The target is a HEPN domain-containing protein from Umezawaea, possibly a single domain of it.

Target sequence: MDSATATAIQDEVAERLVFANGLLSAVRLPGGIWPRCCVWLLRTALERTVSAVLRSHDEPDTSPRTDLLTLPLYADPRIASATSRLWEALTRVANHQDYELAPTAAELRKWHTEAVRTTTALFAEVDTAAR

Starting minibinder: MKKRNVDIEITDVTLVRDGDVLILTIEMRVSDLDGGDDKELEVEFEIKGNLEKAIESAKFYLELFPKVMKEFFAENDVLN

Structure prediction before any mutation:
Amino acid sequence: MDSATATAIQDEVAERLVFANGLLSAVRLPGGIWPRCCVWLLRTALERTVSAVLRSHDEPDTSPRTDLLTLPLYADPRIASATSRLWEALTRVANHQDYELAPTAAELRKWHTEAVRTTTALFAEVDTAAR
Amino acid sequence: MKKRNVDIEITDVTLVRDGDVLILTIEMRVSDLDGGDDKELEVEFEIKGNLEKAIESAKFYLELFPKVMKEFFAENDVLN
Repeated sequence: MDSATATAIQDEVAERLVFANGLLSAVRLPGGIWPRCCVWLLRTALERTVSAVLRSHDEPDTSPRTDLLTLPLYADPRIASATSRLWEALTRVANHQDYELAPTAAELRKWHTEAVRTTTALFAEVDTAAR
Repeated sequence: MKKRNVDIEITDVTLVRDGDVLILTIEMRVSDLDGGDDKELEVEFEIKGNLEKAIESAKFYLELFPKVMKEFFAENDVLN
């Protein structure tokens, strides 16, 4: 993966996280869709970051779950574990299986903070691989 | 859920001072290009800071809302 592609992905991830922060600060969101949009923004930000790490190490394009299983080979195991747990939490909310309640604003803010920390750390791995 | 092909049109933008904050309101129409009904959405942001920062924030959201929401609705079935 070349440097321009890595930078473009990093910029997109940053845009999603800034956008999610804006929605968390919004006063009125019609239809109550904002928690679902926030969850989706955070989840896709993680997925694209994890994929970028693996593609920078020449891993083949797979699924987010498979990428997360592979991630500890290329990143600090603590960061990889935190990323996987966050992704699983966001996925459970996104799927709406037996979950009747939207996540709280506090949960969303916590998940946003974790997403910023993990994606920042993971992009450091992309920069190292590009060297 | 199936991906939906939608078009996002910003239909109104206002920026109004309310005390120590600025309120940015963005209204948009979501059109289901596969024949579903149009939907109207509105969001309000509180922006702390001076007017210059508020305008910068408004430009950011105006540029990204159509792109982000088009993708969101294409991947999520939330139009009821």

All structures and outcomes described here are computed predictions, judged at the interface, and none is measured.

What happens with Leu41 to Phe, at a binder strand position that rests against the target's Ile33? The candidate is expected to be a stronger binder and becomes the parent sequence. Phe41 keeps that contact, while the binder's Met28 and Val43 now reach target Trp34, and its Phe45 reaches target Phe19. The larger ring probably helps this hydrophobic patch fit together.

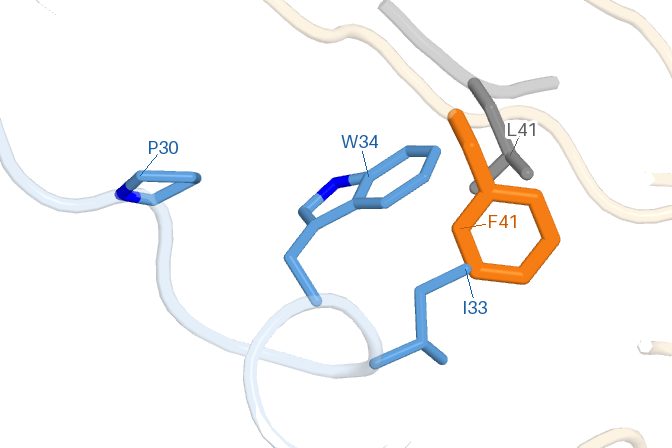
Leu41 to Phe beside target Pro30, Ile33 and Trp34, with the old side chain gray, the new one orange and target residues blue. These views use one predicted model apiece and draw its polar contacts as dashes; the text follows the consensus of the predictions, so the two can differ.

The binder's Glu44, on the same strand, only grazes target Ala26, so what does Glu44 to Pro do? Predicted affinity is about the same, and the parent sequence stays. Proline leans on target Pro30 and binder Glu46 gains a backbone hydrogen bond to target Ser25, but binder Phe65 loses target Trp34. These changes may cancel.

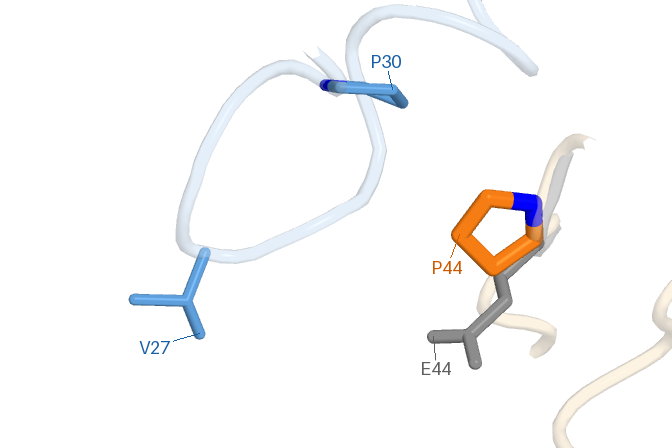
Glu44 to Pro, with target Val27 and Pro30.

How about Glu42 to Asn, where the binder's backbone forms a hydrogen bond with target Trp34? The calculation has no real preference, and the substitution is left behind. The bond survives, as one might expect of a contact made by the main chain.

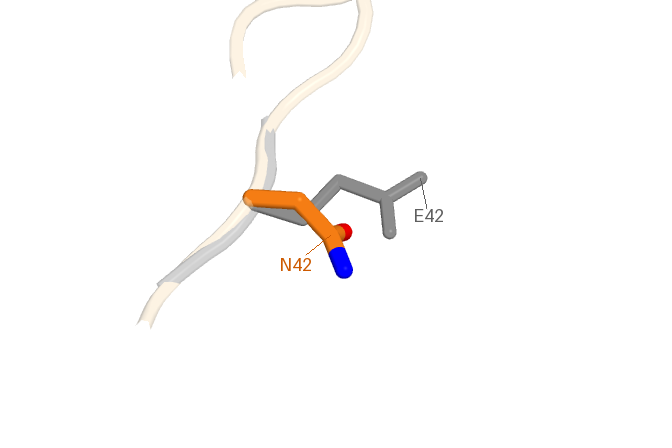
Glu42 to Asn, with no target residue near enough to be drawn.

Binder Glu75 hydrogen-bonds to the target's Trp40, and Asn76 lies against the same ring. What follows from Glu75 to Ala together with Asn76 to His? The result is a large predicted loss. His76 keeps the contact, but Ala75 hardly reaches the ring and has no side-chain group for the bond. Either substitution could be responsible.

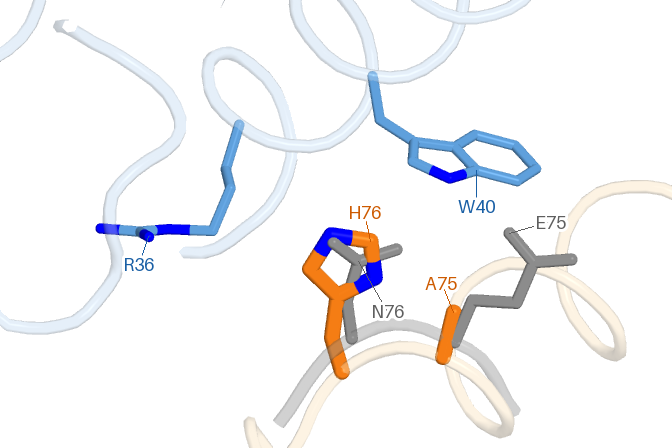
Glu75 to Ala and Asn76 to His, with target Arg36 and Trp40.

Returning to the binder's backbone bond with target Trp34, how does Glu42 to Pro fare? This candidate is expected to be a weaker binder. The bond persists, so the contacts offer no clear explanation. Since asparagine is tolerated here, proline's restricted backbone may be what suits the strand poorly.

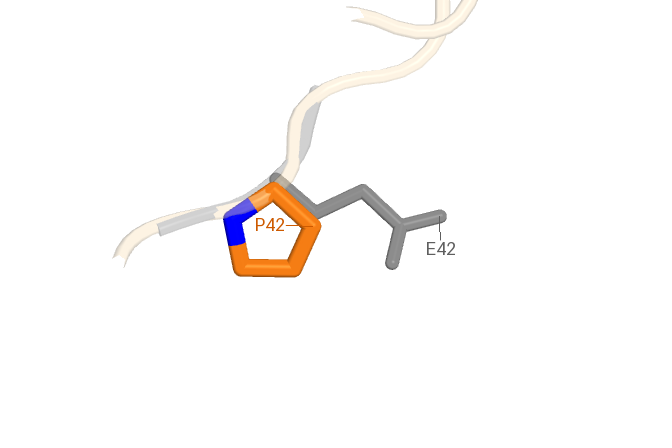
Glu42 to Pro, with no target residue within drawing range.

What if Glu75 to Asp shortens the binder side chain that hydrogen-bonds to target Trp40? Predicted affinity hardly moves, and the parent sequence keeps glutamate. Asp75 only brushes the ring, so the bond seems dispensable. Its loss alone is therefore unlikely to explain the earlier result with Ala75 and His76.

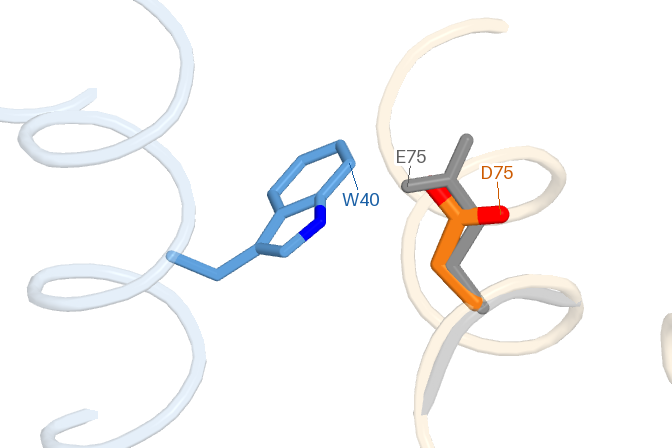
Glu75 to Asp, with target Trp40.

On the binder's helix, Phe65 and Met69 each touch target Phe19 and Trp34. What comes of Phe65 to Leu with Met69 to Gln? The pair is disfavored by the calculation. Leu65 keeps only Phe19 and Gln69 only Trp34, and binder Lys67 loses its salt bridge to target Glu15. A smaller side chain and a more polar one probably cover these two aromatic rings less well.

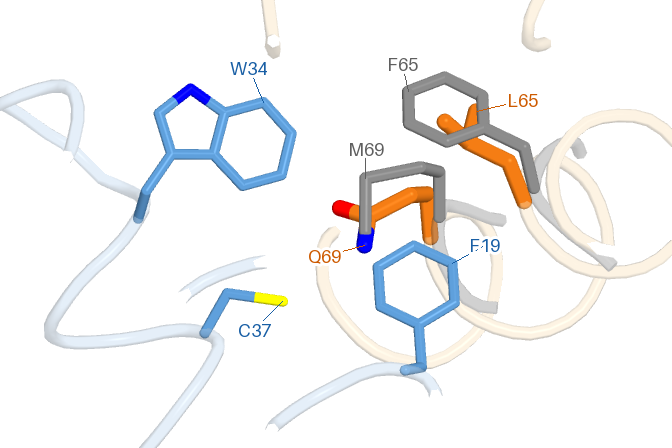
Phe65 to Leu and Met69 to Gln, with target Phe19, Trp34 and Cys37.

Binder Phe45 and Tyr61 both lie against target Phe19 and Gly22, with Phe45 also touching Leu23. How does the calculation treat Phe45 to Asp plus Tyr61 to Phe? Predicted affinity is far lower. Both new residues contact target Ala26 in place of their former partners. A carboxylate is a poor match for a nonpolar surface, though this candidate cannot separate its effect from that of the missing hydroxyl.

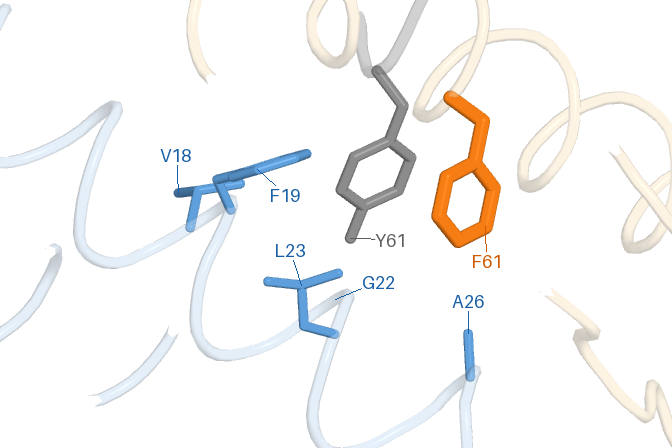
Tyr61 to Phe, with target Val18, Phe19, Gly22, Leu23 and Ala26.

What about Phe65 to Tyr and Phe72 to Trp, when the first of these binder rings touches target Phe19 and Trp34, and the second sits among target Ile33, Arg36, Cys37 and Trp40? The candidate is expected to be a much weaker binder. Both new rings keep those partners, but binder Glu42 loses its bond to target Trp34 and binder Phe45 leaves target Phe19. The added bulk may displace neighboring contacts, a cost that a new salt bridge from binder Glu44 to target Arg28 does not appear to repay.

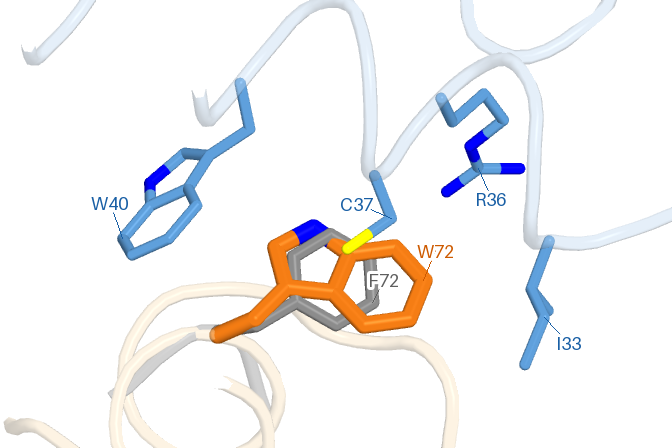
Phe72 to Trp, with target Ile33, Arg36, Cys37 and Trp40.

Among those same four target residues, what does Phe72 to Tyr do by itself? It brings a predicted loss. Tyr72 holds on to the target's Cys37 and Trp40 but gives up Ile33 and Arg36, suggesting that this pocket accommodates a plain phenyl ring better than one with a hydroxyl.

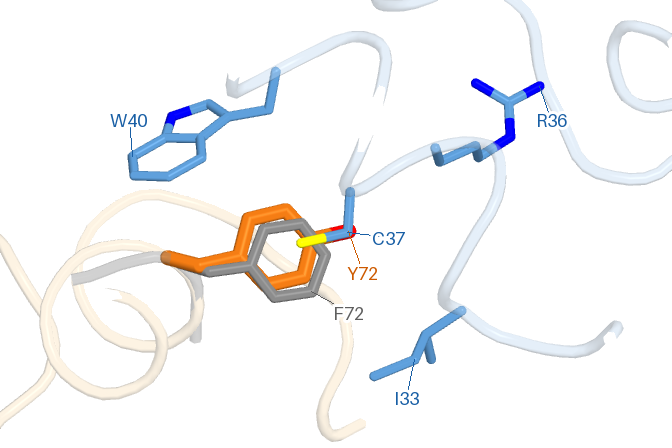
Phe72 to Tyr, with target Ile33, Arg36, Cys37 and Trp40.

Binder Glu44 makes only a glancing contact with target Ala26, and Val68 touches target Phe19. What is the effect of Glu44 to Pro combined with Val68 to Phe? There is a predicted gain, and both substitutions enter the parent sequence. Pro44 merely skims the target, whereas Phe68 spreads across the target's Glu15, Arg16, Phe19 and Leu41. Because the proline alone made little difference, the gain probably comes from the ring filling space that valine could not reach.

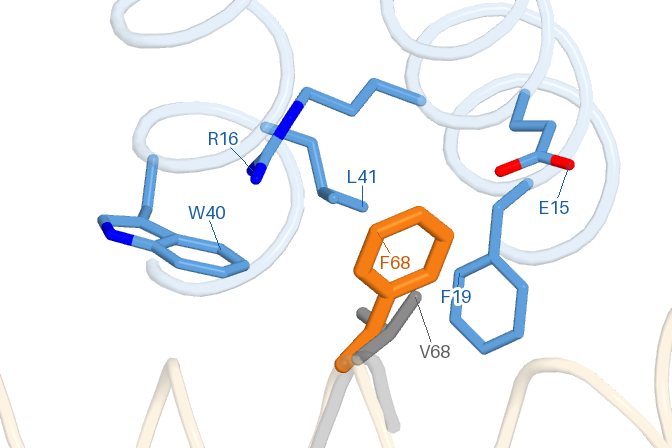
Val68 to Phe, with target Glu15, Arg16, Phe19, Trp40 and Leu41.

Where does Met28 to Phe with Phe60 to Tyr lead, given that binder Met28 touches target Trp34 and binder Phe60 touches target Glu15 and Val18? This candidate is favored by the calculation and takes over as the parent sequence. Phe28 stays on Trp34 and Tyr60 keeps only Val18, while binder Glu42 and Phe65 lose their contacts with Trp34. Ring-to-ring packing at position 28 might help, but the contacts do not explain the result, and neither substitution is tested alone.

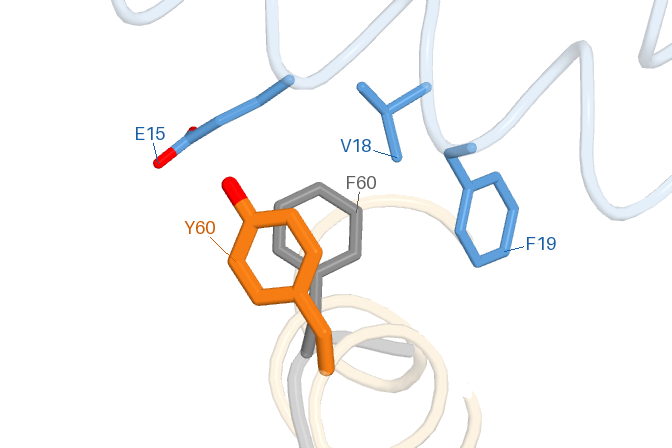
Phe60 to Tyr, with target Glu15, Val18 and Phe19.

Binder Phe45 still covers target Phe19, Gly22 and Leu23, and Tyr61 now covers target Val18, Phe19 and Gly22. What do Phe45 to His and Tyr61 to Ile produce? Predicted affinity falls sharply. His45 keeps its partners and adds a hydrogen bond to the Gly22 backbone, while Ile61 retains only Phe19. Glycine leaves a flat spot on a helix, which the original pair of broad rings probably fits better.

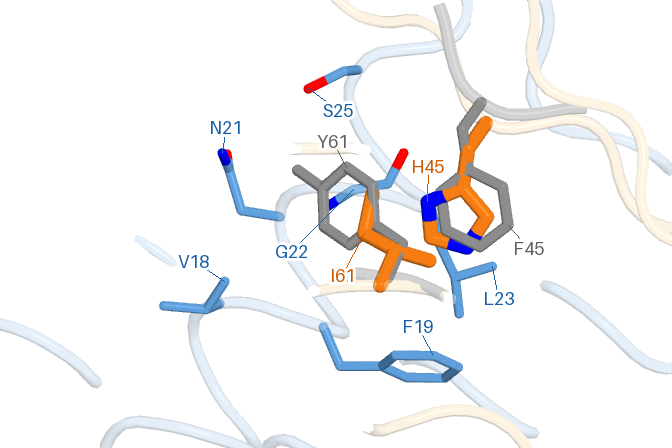
Phe45 to His and Tyr61 to Ile, with target Val18, Phe19, Gly22 and Leu23.

What happens with Phe73 to Ile and Asp77 to Tyr, where the binder's ring rests on target Ile33 and its loop aspartate just grazes target Arg36? The calculation strongly disfavors the pair. Neither new residue holds a steady contact with the target. Binder Val78 also leaves Arg36, and binder Glu46 loses its bonds to target Ser25 and Val27, hinting at a shift that extends well beyond the substituted positions.

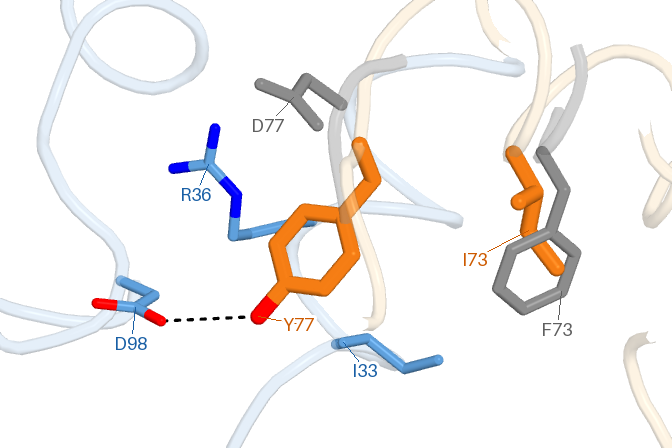
Phe73 to Ile and Asp77 to Tyr, with target Ile33, Arg36 and Asp98.

How does Tyr61 to Phe fare alone, removing just a hydroxyl from the binder ring on target Val18, Phe19 and Gly22? It is expected to be a far weaker binder. The ring trades Val18 for target Leu23, binder Phe45 loses Phe19 and Gly22, and binder Pro44 loses target Pro30. The hydroxyl has no evident hydrogen bond to the target, so it may instead position the ring and its neighbors. Its removal could also account for much of the earlier predicted loss alongside Asp45.

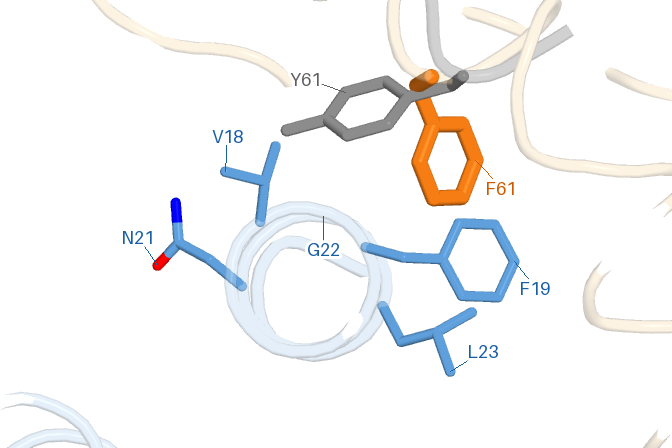
Tyr61 to Phe, with target Val18, Phe19, Gly22 and Leu23.

Suppose Tyr61 to Thr, over those same target residues, is paired with Asn76 to Tyr, beside target Trp40: what then? A large predicted loss follows. Thr61 scarcely touches Phe19, suggesting that a hydroxyl without the ring's reach is insufficient. Tyr76 switches to target Arg36 and hydrogen-bonds to it, while binder Val78 loses that arginine and binder Phe72 loses target Ile33. Both substitutions may contribute.

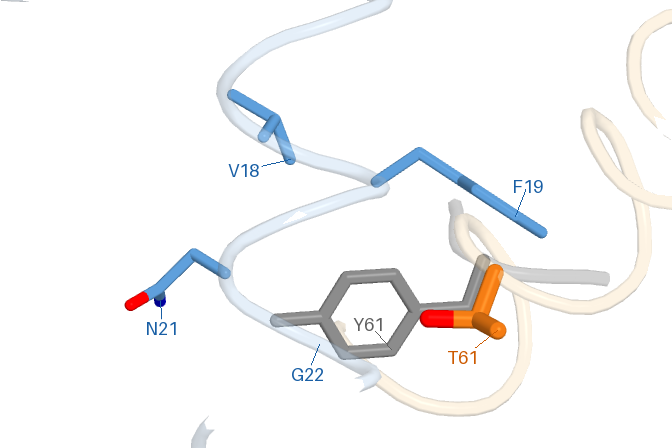
Tyr61 to Thr, with target Val18, Phe19, Asn21 and Gly22.

Binder Glu71 forms salt bridges with target Arg16 and Arg48 and lies against Trp40. What results from Glu71 to His together with Phe45 to Tyr, at the ring on target Phe19, Gly22 and Leu23? Predicted affinity is much lower. His71 keeps Trp40 but neither salt bridge, and Tyr45 loses Phe19. Removing a negative charge beside two arginines and adding a hydroxyl to a nonpolar patch are both plausible costs.

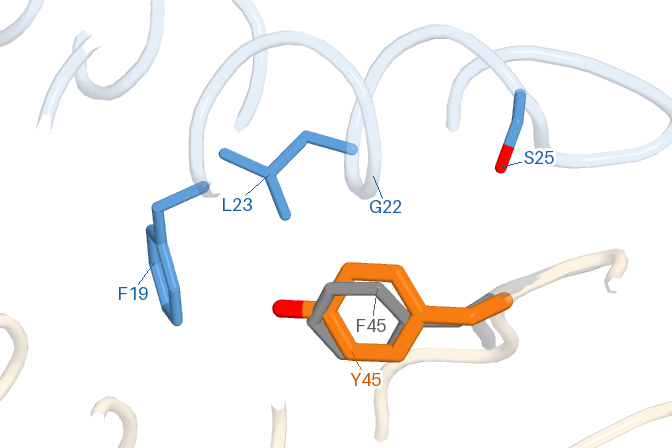
Phe45 to Tyr, with target Phe19, Gly22, Leu23 and Ser25.

Binder Glu46 hydrogen-bonds to target Ser25 and Val27 and touches Ala26. How does Glu46 to Asp work with Tyr61 to Phe, at the ring over target Val18, Phe19 and Gly22? The combination is heavily disfavored by the calculation. Asp46 exchanges its contacts for a salt bridge to target Arg28, while Phe61 again moves toward target Leu23 and binder Phe45 loses Phe19 and Gly22. Phe61 alone causes a large predicted loss, so the aspartate's own effect is unclear.

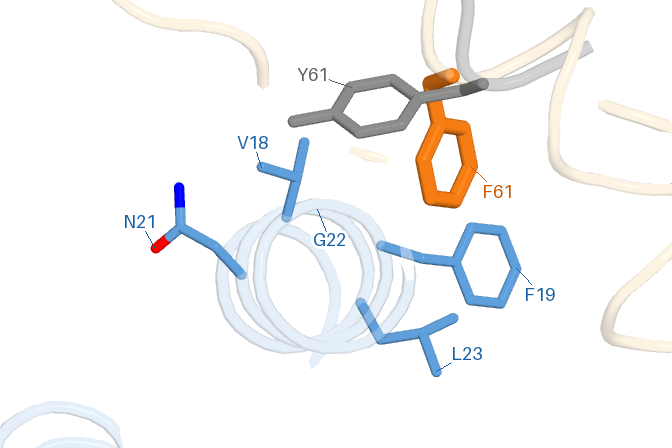
Tyr61 to Phe, with target Val18, Phe19, Asn21, Gly22 and Leu23.

What does Phe73 to Arg do to the binder position facing target Ile33? The predicted loss is large. Arg73 finds no steady partner on the target, and binder Glu46 loses its bond to the backbone of target Val27. With isoleucine also losing contact here, the position seems to need phenylalanine's combination of reach and nonpolar surface.

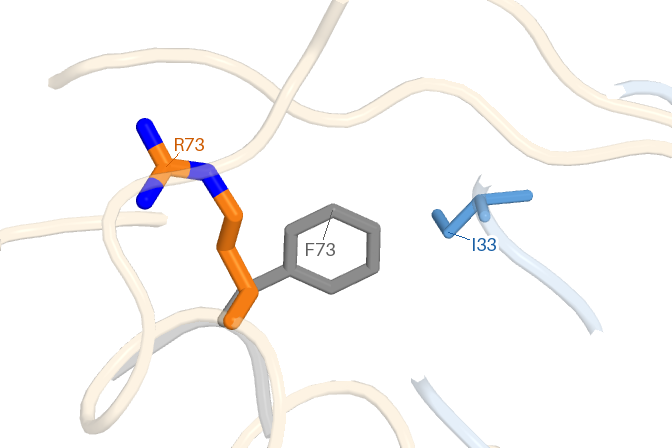
Phe73 to Arg, with target Ile33.

The best design is the parent sequence carrying Met28 to Phe, Leu41 to Phe, Glu44 to Pro, Phe60 to Tyr and Val68 to Phe. It is expected to be a much stronger binder than the starting design, and its modelled interface is confident.

Final sequence: MKKRNVDIEITDVTLVRDGDVLILTIEFRVSDLDGGDDKEFEVPFEIKGNLEKAIESAKYYLELFPKFMKEFFAENDVLN

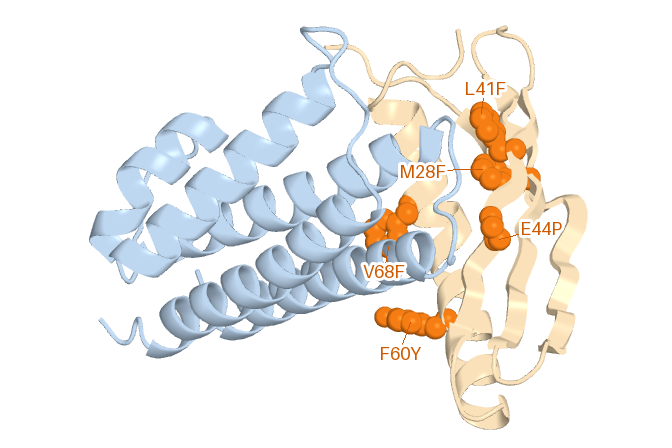
The whole final complex, with the target pale blue, the binder pale orange and side chains that differ from the start as orange spheres.

For this target, the predictions favor broad aromatic coverage of two neighboring patches. Around the target's Phe19 and Gly22, they favor phenylalanine at binder positions 45, 65 and 68 and specifically tyrosine at 61. Around the target's Ile33, Trp34 and Trp40, they favor phenylalanine at binder positions 41, 72 and 73. Binder Phe28 and Tyr60 are supported only as a pair.

At the edges, the favored design keeps binder Glu71 beside target Arg16 and Arg48, Lys67 beside target Glu15, and Glu46 along target Ser25 to Val27, though none is tested alone. The binder tolerates asparagine at 42, proline at 44 and aspartate at 75. The calculation argues against proline at 42, tyrosine at 72, arginine at 73 and phenylalanine at 61, and more generally against trading close nonpolar packing for a new hydrogen bond or salt bridge.